# A nanobody against a response regulator transcription factor

The surface this nanobody covers combines an exposed strand edge, the helices on either side and the C-terminal end of the chain. It belongs to a response regulator transcription factor from the Terrabacteria group, possibly a single domain of it.

Target: MTVESPVVTEPHIRLLIVDDHPAVRKGLTSLLNNEPDMEVIAAVGSGEEAVAAARTTTPDVVLMDVSMPGMGGIEATRQLASAHPGLRVVMLTSFGGHKRLHTALENGAVGYLVKDATPQEILRTLRYVARF

Starting nanobody: QVQLQESGGGLVQAGGSLRLSCATSTHISSSYDMAWFRQAPGKEREFVAVLYGSDGSTDYANSVKNRFTISRDNAKNTVYLQMNSLKPEDTAVYYCAALDERESFVVFLPGDNWGQGTQVTVSS

Co-folded model of the target and the binder:
Amino acid sequence: MTVESPVVTEPHIRLLIVDDHPAVRKGLTSLLNNEPDMEVIAAVGSGEEAVAAARTTTPDVVLMDVSMPGMGGIEATRQLASAHPGLRVVMLTSFGGHKRLHTALENGAVGYLVKDATPQEILRTLRYVARF
Amino acid sequence: QVQLQESGGGLVQAGGSLRLSCATSTHISSSYDMAWFRQAPGKEREFVAVLYGSDGSTDYANSVKNRFTISRDNAKNTVYLQMNSLKPEDTAVYYCAALDERESFVVFLPGDNWGQGTQVTVSS
Repeated sequence: MTVESPVVTEPHIRLLIVDDHPAVRKGLTSLLNNEPDMEVIAAVGSGEEAVAAARTTTPDVVLMDVSMPGMGGIEATRQLASAHPGLRVVMLTSFGGHKRLHTALENGAVGYLVKDATPQEILRTLRYVARF
Repeated sequence: QVQLQESGGGLVQAGGSLRLSCATSTHISSSYDMAWFRQAPGKEREFVAVLYGSDGSTDYANSVKNRFTISRDNAKNTVYLQMNSLKPEDTAVYYCAALDERESFVVFLPGDNWGQGTQVTVSS
């Protein structure tokens, strides 16, 4: 082994995960951190925590659960989009969530993923969103 | 992959009307939602209207409610946006999009399911 590899091979996509279910946070963190071009910089359980985390970190993309107690994902998205103009928010939704789509878009989200999407679909979506 | 072609844009005076068309390359199944977005110079693309394929219901951005109507003619594979009471603020390039609800993800950034756009200019 060498003492160093001076080349970081790819730009990192810095990710903030927001979901009130610990199993979802753990599963997504494991999936995304296994990728050479991705880093989960925080995983939090509420919209309030997401807003706070974004003040102290520099995420490129947020995975935002729609249905959370308190502030919730829609209001959290509005606050994040207002405070961080380059930040991309992708909503996490359950099946049948398409009718909430225009509300998410009007509040600054750039799309959504269904929570049971395959790992490949999740990774493809995040890479796509990060380029814009 | 669905190919989309917008038409019907142009120059119109404030208070006037236009009807935009979005022709699709193939029959659009009930699994597709059809939507219109617009982008004014120097602004991000914004949602205008959606027609949900599953039940035919519609939603509109607040800025266009009661002035714009999205509709579909399945025999012609065409989606329309009727724009009434136009304002200078409606000046933009208008895009249609086909959103397949069977997919586990939907992204509203430029991609394969977007048309080329049609310019609408509303003069005072």

All structures and rankings here are predictions, and none has been checked by experiment. Numbering is sequential along each chain, with no antibody scheme. Mutations are always in the nanobody, and each mutant is compared with the baseline, the best design so far.

Initially, the nanobody's CDR3 pairs its backbone with target Val110, Tyr112 and Val114, while CDR2 meets target His98, Lys99 and His102.

## CDR3 along the strand edge

Asp59Thr + Ser104Arg + Phe105Tyr ranks far better than the starting design. Ser104 hydrogen-bonded to target Glu121, whereas the longer, positive Arg104 forms salt bridges with both Glu121 and Asp116. Tyr105 keeps the ring contact with target Leu113, trades Thr125 for Glu121 and adds a hydrogen bond to Arg124. In CDR2, Thr59 holds target His102 as aspartate did, although the loop lets go of Lys99. The new polar CDR3 contacts are the likeliest cause, but no mutation is tested alone. All three enter the baseline.

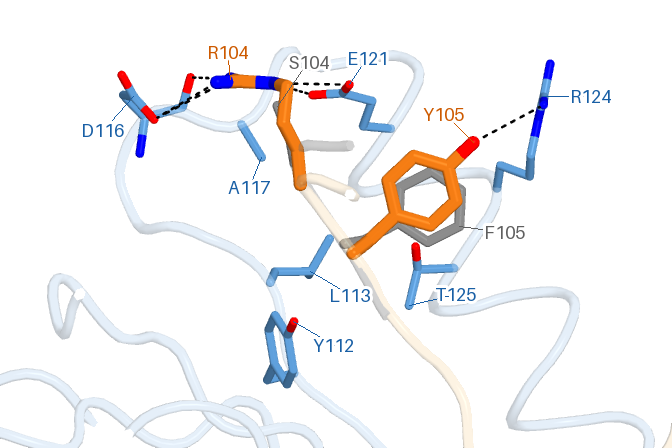
Ser104Arg and Phe105Tyr near target Asp116, Glu121 and Arg124, with old side chains gray, new ones orange and target residues blue. Here and below, any dashes link polar atoms that lie close in one sampled model; the discussion ignores those that don't recur across predictions.

Val107Ile scores about level with the baseline. Both side chains lie against target Tyr128 and Val129, and isoleucine also reaches Thr125. The extra methyl seems to fit without adding much, so valine stays.

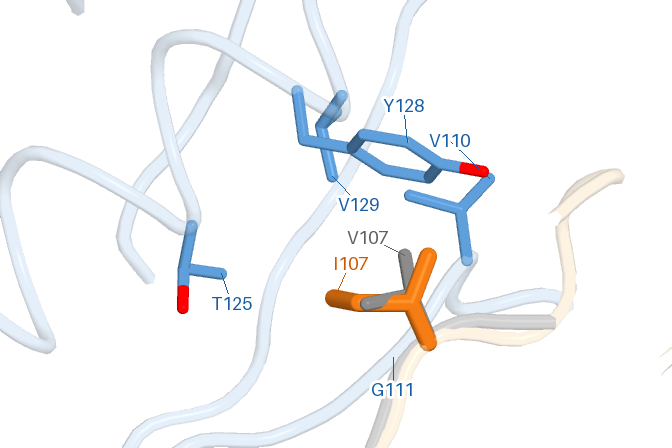
Val107Ile beside target Thr125, Tyr128 and Val129.

With Thr59Ser + Glu101Gln + Val106Leu, predicted affinity is lower. Ser59 hardly reaches target His102. Gln101, in CDR3, keeps a hydrogen bond to the backbone of target His98 but loses glutamate's packing there and its bond to Arg100. Leu106 meets target Tyr112 just as valine did. Thinner contact with the histidine region may explain the drop, and the baseline stands.

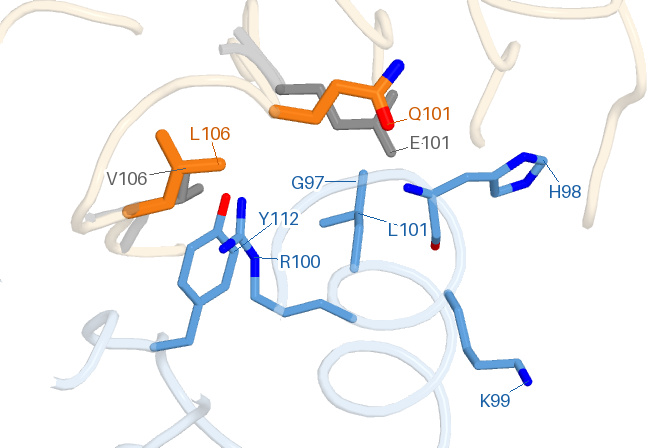
Glu101Gln and Val106Leu with target His98, Arg100 and Tyr112.

Leu109Ala ranks better. Leucine touched target Val129 and Phe132, while alanine touches only Phe132. Elsewhere, nanobody Glu103 gains a hydrogen bond from its backbone to target Tyr112, and nanobody Tyr52 and Arg104 lose some packing. A smaller side chain may let CDR3 settle more comfortably, though the contacts alone do not show why. Ala109 is carried forward.

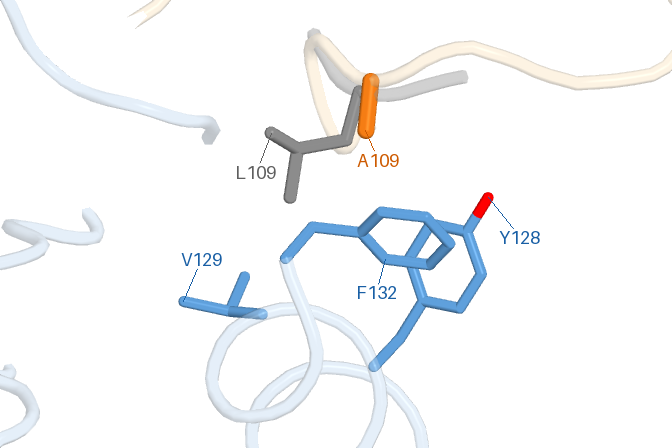
Leu109Ala next to target Val129 and Phe132.

## CDR2 and the helix it faces

Computed binding goes down sharply with Tyr52Thr + Asp55Ile + Phe108Leu. In CDR2, Thr52 keeps the hydrogen bond to target His102 but no longer packs against it, and Ile55 makes fuller contact with His98. In CDR3, Phe108 filled a hydrophobic pocket formed by target Leu101, Ala104, Leu105, Ala109, Val110 and Gly111. Leucine falls short of Leu101 and Ala109. An underfilled pocket is a plausible cause, though the CDR2 changes may contribute. None is kept.

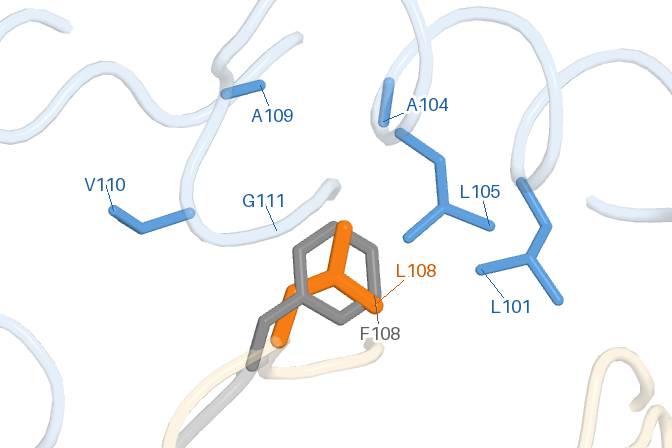
Phe108Leu among target Leu101, Ala104, Leu105 and Ala109.

Val50Ser + Tyr52Val + Arg102Pro scores below the baseline. Ser50 exchanges hydrophobic contact with target Leu105 for a hydrogen bond to His102, while Val52 loses tyrosine's bond to that histidine. Pro102, in CDR3, rests on target Gly97 and His98, where arginine only grazed Arg100. Nanobody Asp33 also picks up both histidines. These additions apparently fail to repay the losses, and the baseline is unchanged.

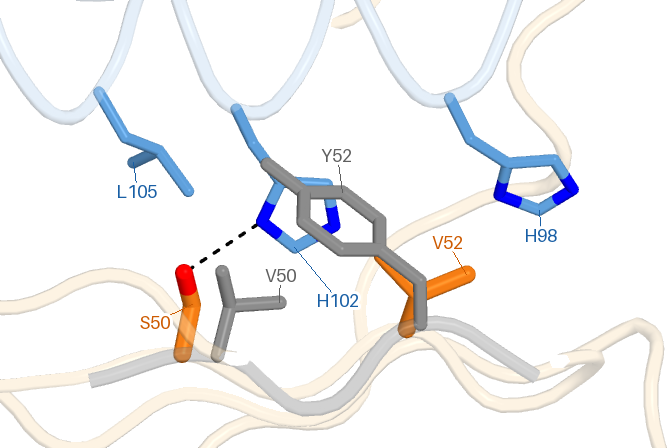
Val50Ser and Tyr52Val facing target His98, His102 and Leu105.

For Asp33Asn + Tyr52Arg + Asp112Ala, predicted affinity is higher. Asn33, in CDR1, touches target Leu101 as aspartate did, and position 112 of CDR3 has no lasting contact before or after. Arg52 gives up target His98 and the hydrogen bond to His102, instead lying against His102 and Lys99 despite the lysine's like charge. Nanobody Val50 now reaches target His102, and Val106 reaches Leu101. Closer packing, or removing a charge beside that leucine, could explain the gain, but the credit cannot be divided. This becomes the baseline.

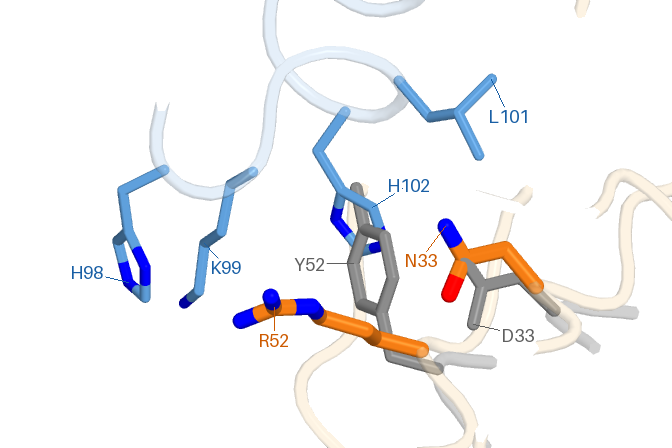
Asp33Asn and Tyr52Arg near target Lys99, Leu101 and His102.

## The CDR3 core and its neighbours

Arg52Tyr + Arg102Gly + Val107Ile ranks far lower, and the nanobody has no reliable predicted placement. In the baseline, Arg52 touches target Lys99 and His102, Arg102 only brushes Arg100, and Val107 covers Tyr128 and Val129. Tyr52 and Ile107 were both tolerated earlier, which casts suspicion on glycine loosening CDR3, although the combination could be responsible. The mutant is dropped.

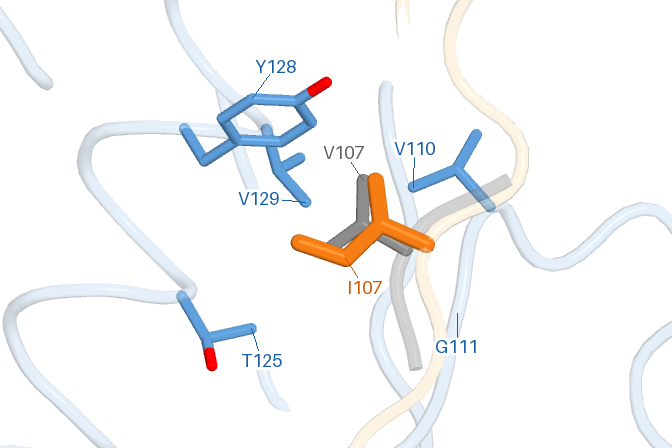
Val107Ile with target Thr125, Tyr128 and Val129.

Arg104Ser + Tyr105Phe + Val107Ile also scores far below the baseline, with its position on the target uncertain. Serine cannot make the salt bridge to target Glu121, and phenylalanine lacks the hydroxyl for Arg124. Since Ile107 was neutral alone, this supports keeping Arg104 and Tyr105 as a pair.

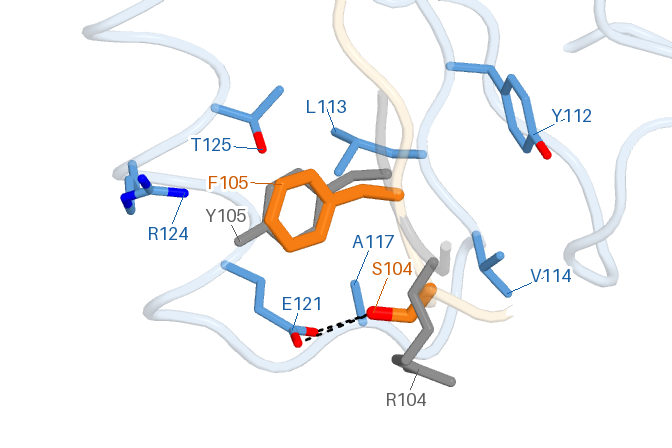
Arg104Ser and Tyr105Phe near target Leu113, Glu121 and Arg124.

Predicted affinity is much lower for Thr59His + Glu103Met + Val106Ala, and no convincing complex emerges. Thr59 hydrogen-bonded to target His102, Glu103 used its backbone to bind Arg100 and Tyr112, and Val106 sat against Leu101 and Tyr112. Alanine would offer less hydrophobic surface and histidine might crowd its site, but the cause is unresolved. The baseline holds.

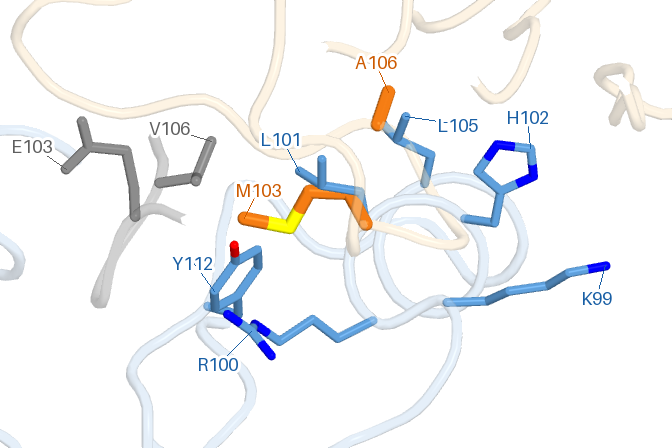
Glu103Met and Val106Ala, laid onto the baseline's pose, near target Arg100, Leu101 and Tyr112.

Arg104Tyr + Tyr105Arg + Phe108Lys ranks far worse and cannot be placed with confidence. The swap removes the positive charge paired with target Glu121 and puts one where tyrosine bonded to target Arg124. Lysine would also bring a charge into the hydrophobic pocket that Phe108 fills. Any of these could be costly, and none is adopted.

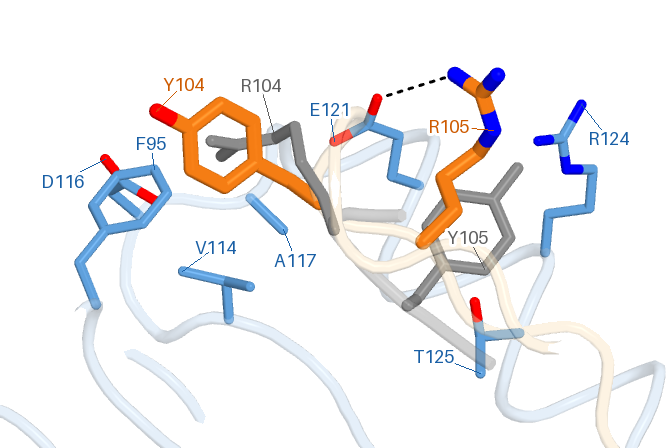
Arg104Tyr and Tyr105Arg beside target Asp116, Glu121 and Arg124.

Computed binding goes down steeply for Val50Glu + Glu103His + Val106Ile, again without a dependable binding mode. Val50 packed against target His102 and Leu105, an awkward setting for a carboxylate. Glu103's backbone bonds and Val106's fit against target Leu101 and Tyr112 may also be disturbed. The baseline keeps all three residues.

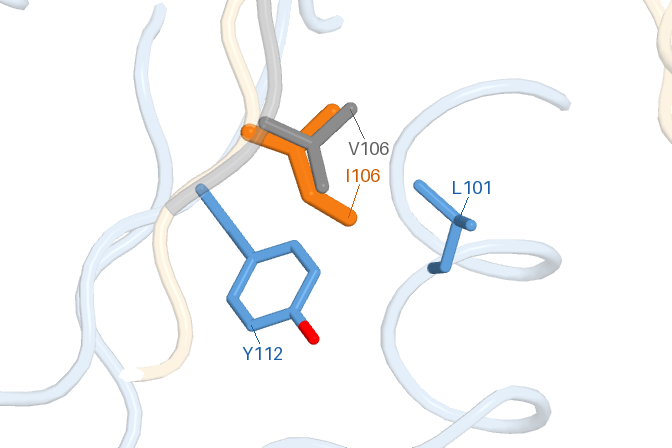
Val106Ile next to target Leu101 and Tyr112.

Arg104Ser + Tyr105Ala + Phe108Leu ranks much lower, leaving the docking in doubt. It removes the salt bridge to target Glu121, the ring on Leu113 and the hydrogen bond to Arg124, and it shrinks the pocket residue. The outcome is consistent with this stretch needing its large side chains, which stay.

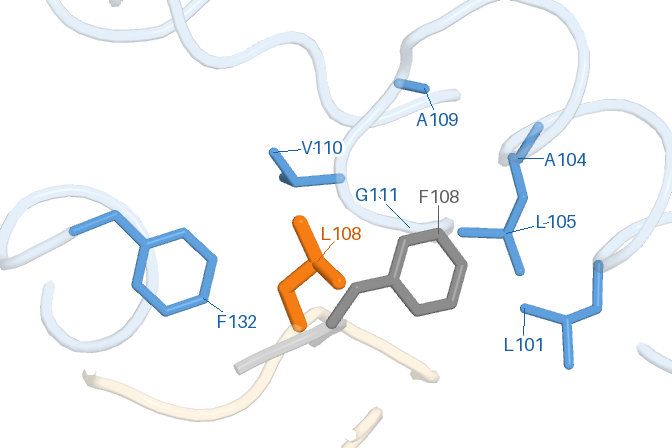
Phe108Leu in the pocket around target Leu101, Leu105 and Val110.

Thr58Ser + Glu101Asn + Val106Phe scores far below the baseline and yields no trustworthy arrangement. Thr58, in CDR2, made only glancing contact with target His102, whereas Glu101 bound Arg100 through its backbone and packed on Leu101. Phenylalanine may be too bulky for valine's place by target Leu101 and Tyr112, though its effect is not separated from the others. Nothing is carried forward.

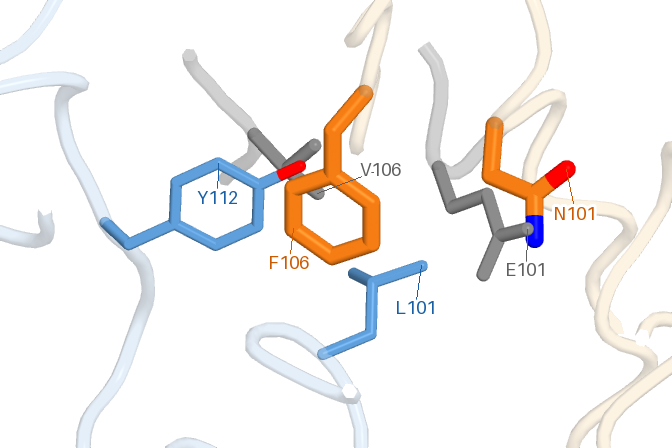
Glu101Asn and Val106Phe, superimposed on the baseline's pose, with target Leu101 and Tyr112.

## The two ends of the interface

With Arg52Tyr + Thr59Asp + Ala109Arg, predicted affinity is far lower. Tyr52 lies on target His98 and Leu101 instead of Lys99 and His102. Asp59 still bonds to target His102 but loses threonine's contact with Glu106. At the other end, Arg109 hydrogen-bonds to the backbone of target Phe132 but approaches the like-charged Arg88, whose salt bridge with nanobody framework residue Glu44 disappears. Repulsion there may contribute, alongside the two reversions. The baseline stands.

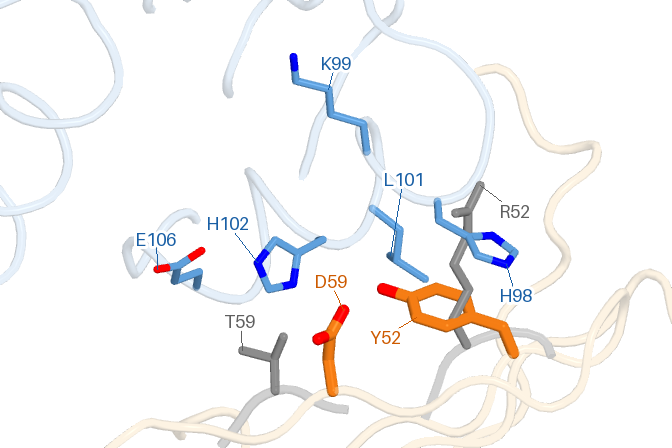
Arg52Tyr and Thr59Asp with target Lys99, His102 and Glu106.

## The whole interface

The best design carries Asp33Asn + Tyr52Arg + Asp59Thr + Ser104Arg + Phe105Tyr + Leu109Ala + Asp112Ala. It ranks far better than the start, and its interface is predicted with moderate confidence.

Final nanobody: QVQLQESGGGLVQAGGSLRLSCATSTHISSSYNMAWFRQAPGKEREFVAVLRGSDGSTTYANSVKNRFTISRDNAKNTVYLQMNSLKPEDTAVYYCAALDERERYVVFAPGANWGQGTQVTVSS

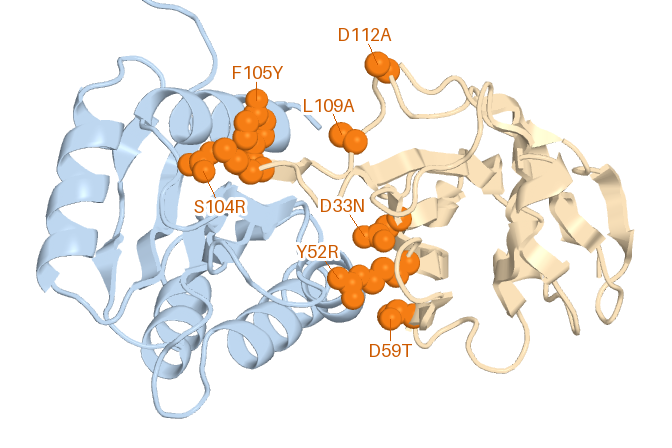
The final complex, with the target pale blue, the nanobody pale orange and side chains that differ from the start as orange spheres.

The predictions favor a CDR3 whose backbone pairs with target Val110, Tyr112 and Val114. Along it, they favor arginine at 104 for target Glu121, tyrosine at 105 for Leu113 and Arg124, compact hydrophobic residues at 106 and 107, and phenylalanine at 108 in the pocket by target Leu105. Position 109 fares better as alanine than leucine, the clearest gain from a single mutation. On the helix side, the preferred set has nanobody Val50 against target Leu105, Thr59 bonded to His102, and Asn33 with Arg52.

Most of the warnings come from combined mutations and are therefore less certain. They argue against shrinking or charging nanobody position 108, stripping the polar groups from 104 and 105, making 50 polar, and placing a positive charge at 109 near target Arg88.